Side-chain changes in a nanobody modelled against YgiN

The nanobody covers a surface of the quinol monooxygenase YgiN from Armatimonas where a helical stretch, bearing both charged and nonpolar side chains, runs beside several strands and a loop. Every structure and outcome here comes from prediction, with no laboratory measurement behind it.

Target sequence: MVIIEVTSTVHPDKRDAALEAMHVMGVETRKEPGCLHYRFYQDIDDPNTFFVYERWTDGAALDAHMKTPHMDAFRQVVPQAVVGQPIFARYDLEDK

Starting nanobody: EVQLVESGGGLVQAGGSLRLSCVASGITLKDGSLAWYRQPPGNERDWVATISSDRTVYADSVKGRFTVSRDNAKNTLYLQMNSLEPEDTATYYCWDDQRFIWGQGTLVTVSS

Residues are numbered sequentially along each chain, not by an antibody scheme. At the outset, the binder's CDR1 and CDR2 loops meet the target's helical residues M66, K67, D72 and R75, while CDR3 extends from there to V6, P86 and F88. Each trial alters the baseline, the best design so far, which is replaced only after a gain. Changed residues are always the binder's, and the partners they touch are the target's.

Trial 1 combines S33→E in CDR1 with D97→E in CDR3. Both original residues rest on M66 and engage R75, the serine by a hydrogen bond and the aspartate by a salt bridge. The result is a large predicted loss, with no reliable pose. Glutamate complements arginine in charge, but two longer acids may crowd and repel each other here.

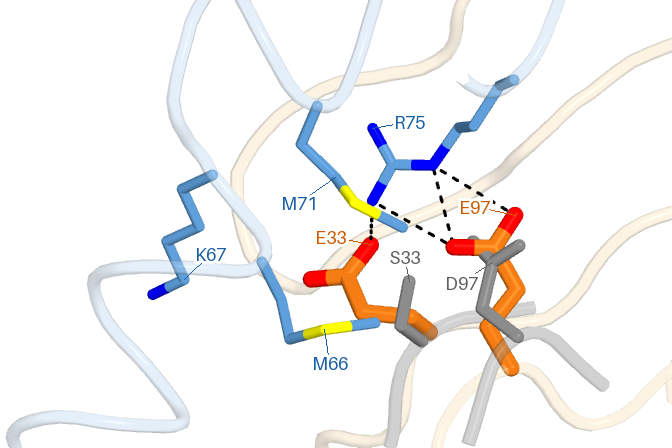
S33→E and D97→E near target M66, K67, M71 and R75, with old side chains gray, new ones orange and target residues blue. These views use one predicted model apiece and draw its polar contacts as dashes; the text counts only contacts that most of the models share.

Trial 2 makes R99→P in CDR3, where the arginine lies against strand residue F88. This is predicted to destabilize the complex, and the binder's placement becomes uncertain. Proline probably restricts the loop's backbone while offering the aromatic ring less surface.

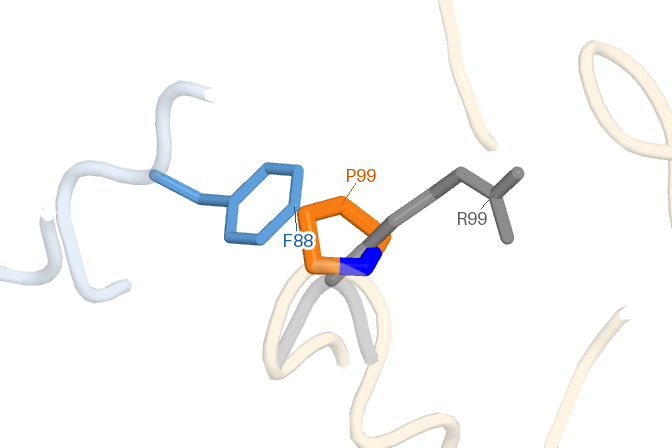
R99→P beside target F88, with the variant laid onto the baseline pose.

In trial 3, S52→F replaces a CDR2 serine that hydrogen-bonds to R75 and the backbone of M66. A large predicted loss follows, and no dependable pose emerges. A phenyl ring can make neither bond and is likely too bulky for the space.

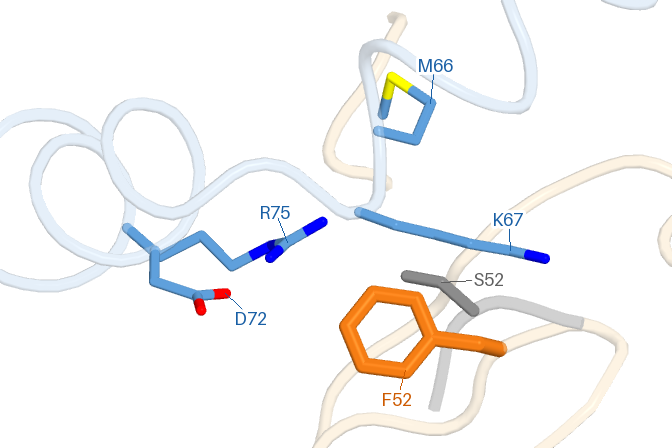
S52→F among target M66, K67, D72 and R75.

Trial 4 pairs T50→S in CDR2 with D97→L. T50 leans on R75, and D97 contacts M66 and pairs with R75's charge. The pair is predicted to destabilize the complex greatly, leaving its geometry unresolved. Losing the salt bridge is a plausible cause, although the missing threonine methyl may contribute.

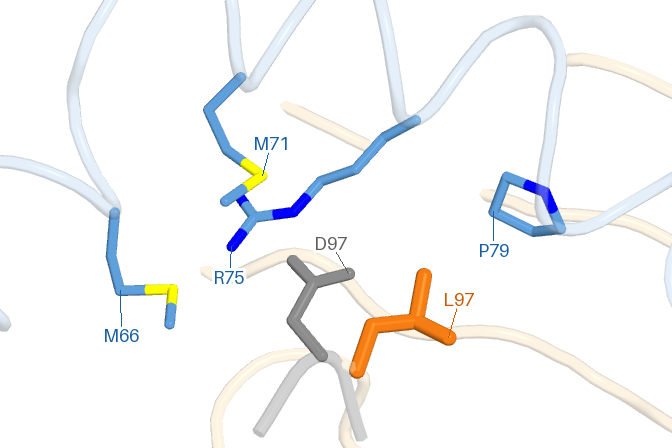
D97→L with target M66, M71, R75 and P79.

Trial 5 tests F100→M in CDR3. The phenylalanine touches V6 and P86, and its backbone hydrogen-bonds to Q85. The change brings a predicted gain and enters the baseline. Methionine keeps only the V6 contact, while binder Q98 picks up I4 and F88 and binder D97 leaves M66. The loop may settle better against the strands, though the contacts give no clear explanation.

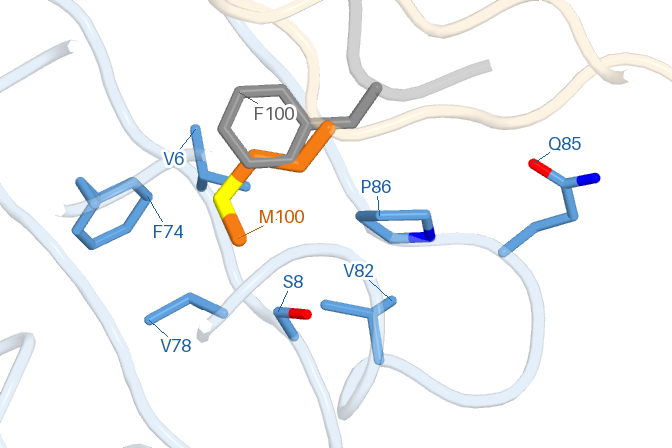
F100→M near target V6, V82, Q85 and P86.

Trial 6 makes Q98→T, at a CDR3 glutamine that now touches I4, M66 and F88. The outcome is a predicted loss. Threonine only grazes M66 and F88, and despite some new contacts elsewhere, binder S52 loses its bond to R75 and binder R55 leaves K67. The shorter side chain may seat this baseline less well.

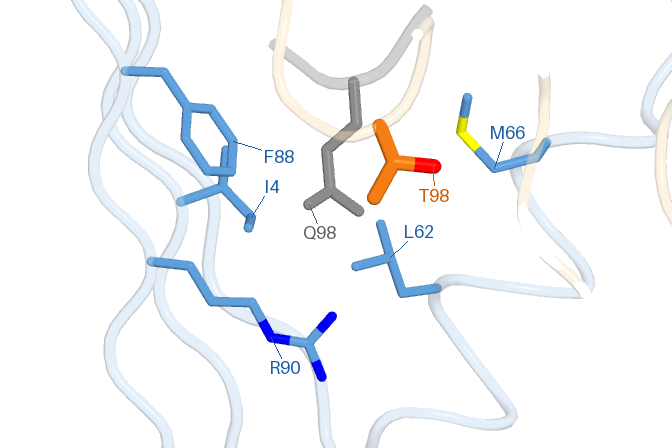
Q98→T with target I4, M66 and F88.

Trial 7 introduces T50→D and R55→Y in CDR2. T50 rests on R75, while R55 lies along K67 and forms a salt bridge with D72, close to the like charge of R75. Together they give a large predicted loss and no trustworthy pose. Removing a cation and adding an acid may both be unfavorable near D72.

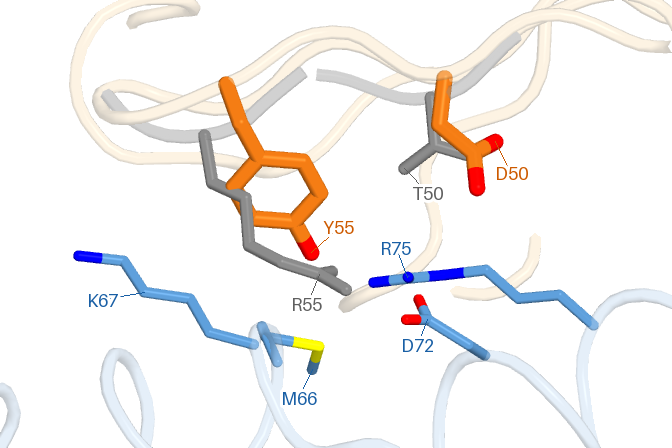
T50→D and R55→Y near target K67, D72 and R75.

Trial 8 makes R55→K alone, at the same arginine that spans K67 and D72. Although the charge is preserved, the predicted loss is large. Lysine scarcely reaches D72, the binder shifts, and binder Q98 gives up I4 and F88 as binder M100 meets F88. Arginine's reach and broad guanidinium group thus seem to matter beyond its charge.

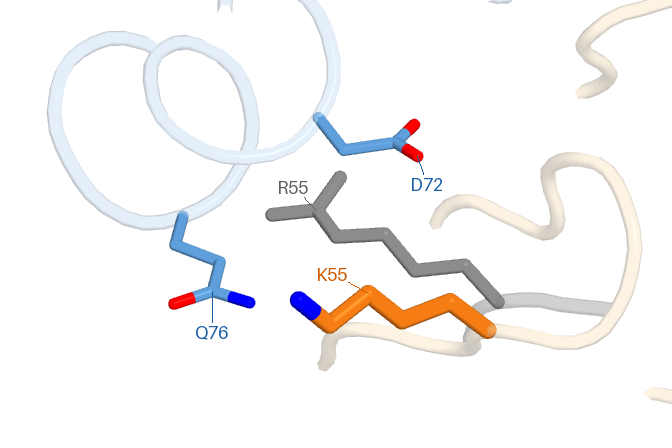
R55→K near target D72 and Q76, with the baseline binder laid onto the new pose.

Trial 9 couples D31→V in CDR1 with I101→L in CDR3. D31 only brushes D63, and I101 lightly touches Q85 and P86. The combination is predicted to destabilize the complex strongly. Valine still brushes D63, leucine grazes only Q85, and binder S52 loses its bond to R75. These small differences hardly account for so large an effect.

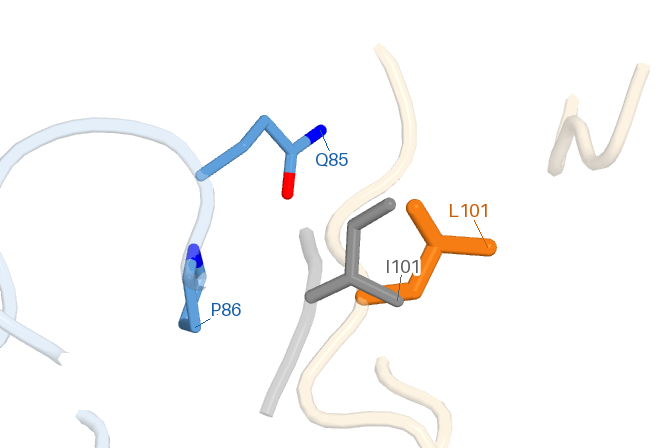
I101→L beside target Q85 and P86.

Trial 10 joins S52→E to I101→A. The serine bonds to R75 and the M66 backbone, and the isoleucine skims Q85 and P86. The predicted loss is large. Glutamate forms a salt bridge with R75 but sits near the like charge of D72 and forfeits M66. Alanine rests on P86, and binder R55 leaves K67. Position 52 may need a small hydroxyl side chain, though the alanine could share responsibility.

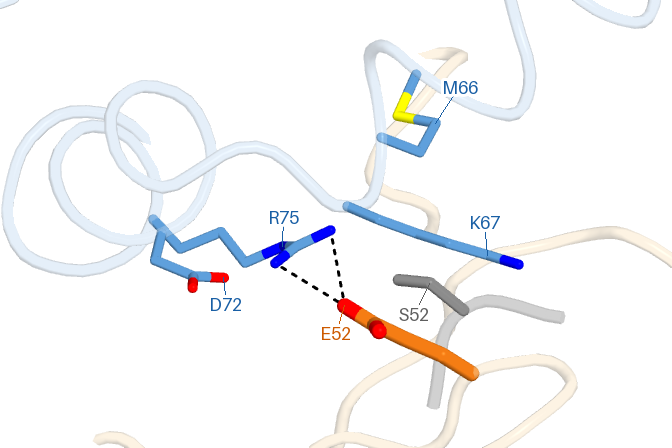
S52→E among target M66, K67, D72 and R75.

In trial 11, W95→S replaces the CDR3 tryptophan lying against P79. This is predicted to destabilize the complex severely, and no pose is well defined. Aromatic rings stack well on proline, and serine probably leaves a gap there.

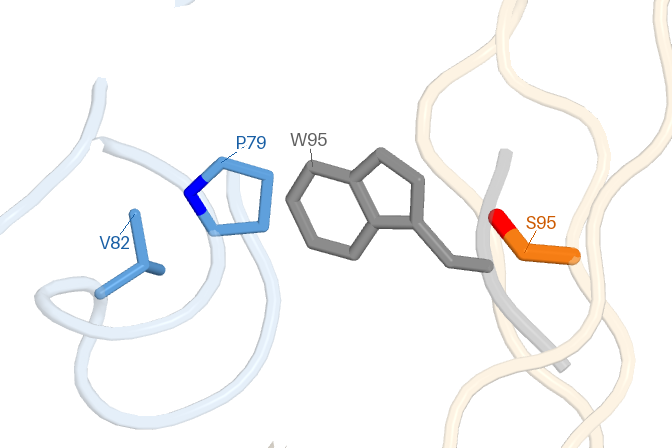
W95→S with target P79 and V82.

Trial 12 tests V57→K at a CDR2 position without steady target contact. It is predicted to stabilize the complex, so K57 joins M100 in the baseline. The lysine reaches D72 and forms a salt bridge. It likely helps by giving that acid a second cationic partner alongside binder R55.

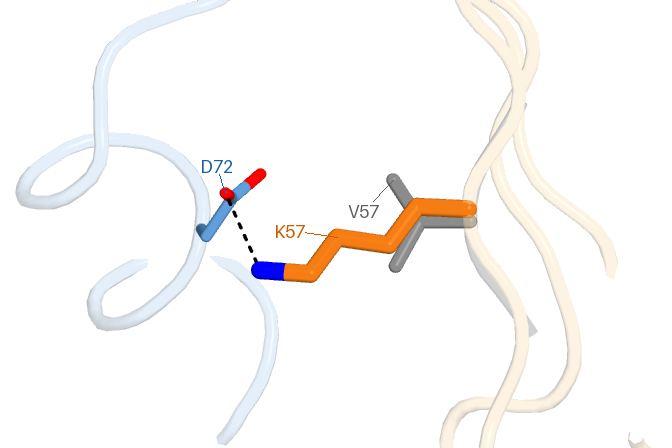
V57→K beside target D72.

Trial 13 combines D54→Q in CDR2 with W95→H. D54 forms a salt bridge with K67, and W95 now covers P79 and V82. A large predicted loss results. Glutamine finds no steady partner, histidine keeps only P79, and binder M100 moves from V6 to P86. Either the missing charge or the smaller ring could be responsible.

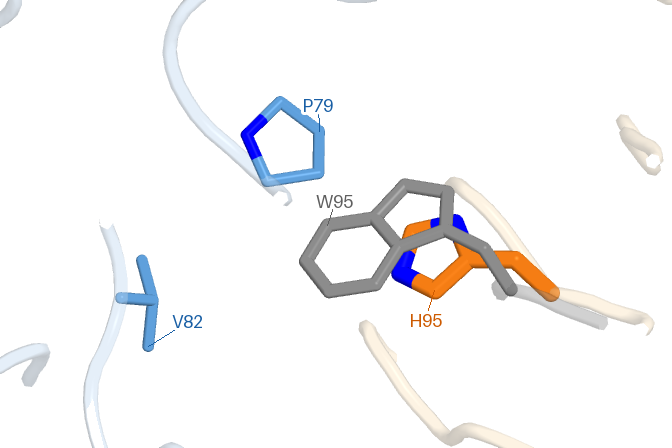
W95→H with target P79 and V82.

Trial 14 makes R99→H at the residue resting on F88. The complex is predicted to be much less stable. Histidine still touches F88, and binder framework residue R45 loses a backbone hydrogen bond to Q80, which does little to explain the size of the drop.

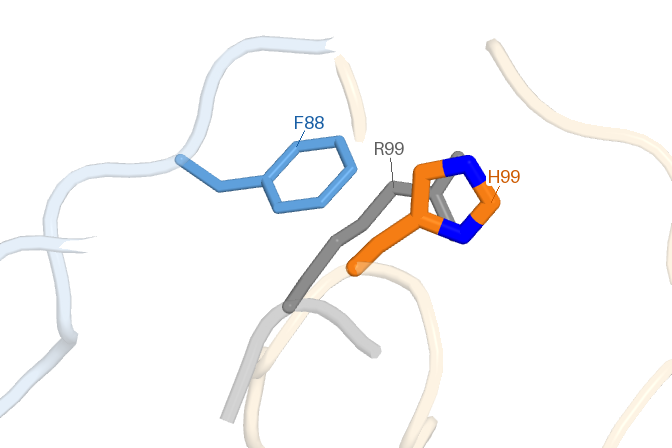
R99→H beside target F88.

Trial 15 pairs R55→K with Q98→D. R55 contacts K67 and D72, and Q98 touches I4, M66 and F88. The predicted loss is large, with no credible placement of the binder. An acid may suit those nonpolar neighbors poorly, but the lysine was costly by itself in trial 8.

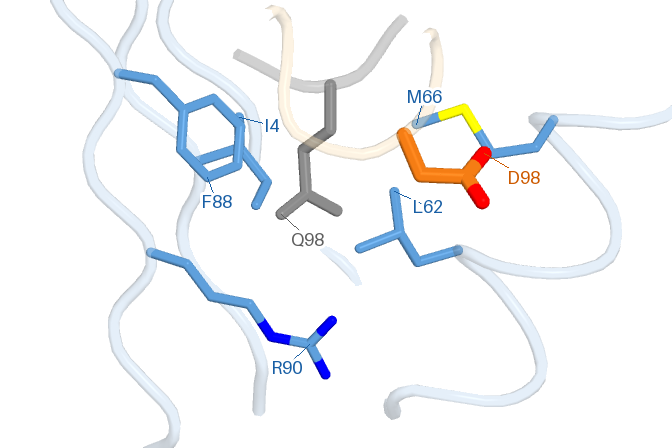
Q98→D near target I4, M66 and F88.

Trial 16 repeats Q98→T on the baseline containing K57, where the glutamine still touches I4, M66 and F88. Predicted stability is essentially unchanged, and Q98 stays. Threonine holds I4 and F88, while binder D97 takes up M66. The contrast with trial 6 might reflect firmer anchoring of CDR2 by K57, or simply variation between predictions.

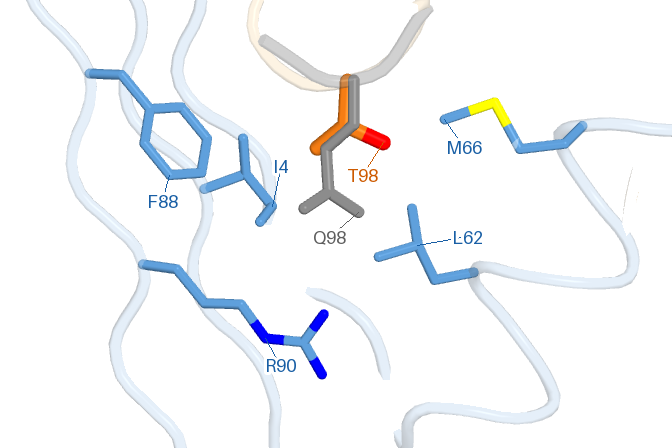
Q98→T with target I4, M66 and F88.

Trial 17 makes R99→F and M100→W, at residues touching F88 and V6 respectively. The pair yields a predicted gain and becomes part of the baseline. Phenylalanine lies against F88 and R90, and tryptophan reaches a mostly nonpolar pocket formed by V6, S8, M22, F40, F74, V78 and V82. Binder Q98 trades F88 for a hydrogen bond to R90, and binder V2 meets F88, while hydrogen bonds to the target's P79 and Q80 disappear. Filling the pocket is an appealing explanation, but neither change is tested alone.

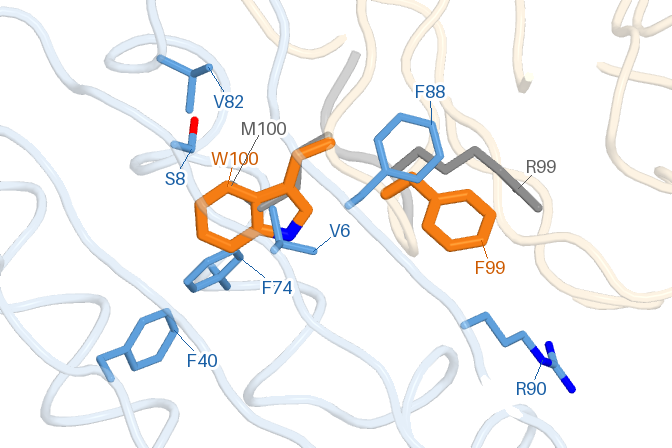
R99→F and M100→W with target V6, F40, F74, V82, F88 and R90.

Trial 18 tests D97→H, where the aspartate touches M66 and M71 and forms the salt bridge with R75. It produces a large predicted loss. Histidine contacts M66, M71 and F74 but not R75, the pose moves, and binder S33 also loses its bond to R75. The short acid probably organizes the polar contacts around this arginine.

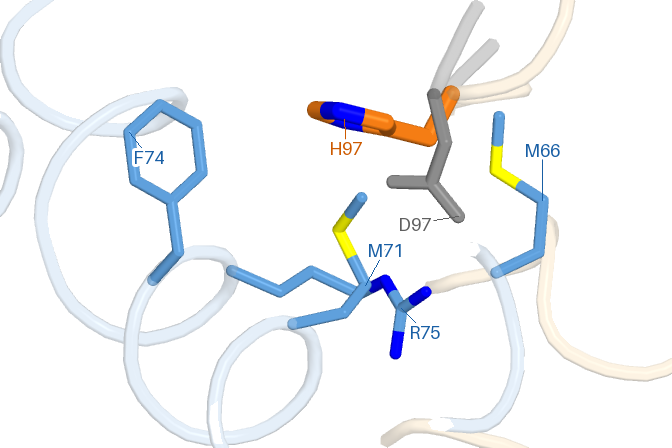
D97→H among target M66, M71, F74 and R75.

The best design is the one from trial 17, carrying V57→K, R99→F and F100→W relative to the start. It shows a large predicted gain overall, and its interface is modelled with confidence.

Final nanobody: EVQLVESGGGLVQAGGSLRLSCVASGITLKDGSLAWYRQPPGNERDWVATISSDRTKYADSVKGRFTVSRDNAKNTLYLQMNSLEPEDTATYYCWDDQFWIWGQGTLVTVSS

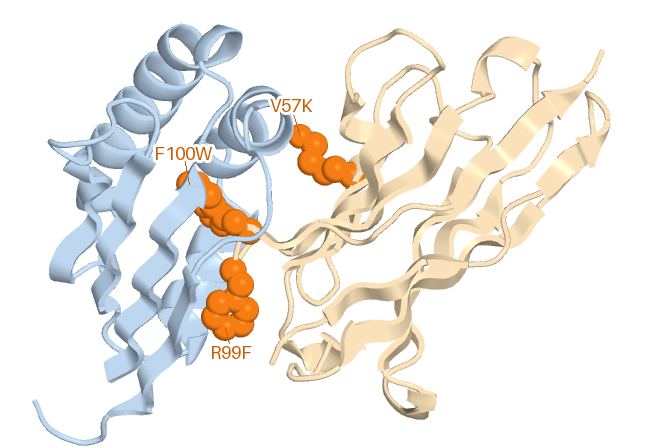
The final complex, with the target pale blue, the binder pale orange and side chains that differ from the start shown as orange spheres.

On the target's helical side, the predictions favor short polar partners for R75: aspartate at binder position 97 and serines at 33 and 52, with T50 alongside. Target D72 is best served by arginine at 55 together with lysine at 57, and target P79 and V82 by tryptophan at 95. Toward the strands, the favored combination is tryptophan at 100 in the pocket around target V6 and phenylalanine at 99 against target F88, with glutamine at 98 a less strict requirement.

The predictions disfavor bulk at binder position 52, lysine at 55, a smaller side chain at 95, and proline or histidine at 99. Every variant that replaces D97 also fares much worse. Keeping a charge or adding a salt bridge does not ensure a predicted gain on this surface, where the length and shape of the side chain appear to count as well.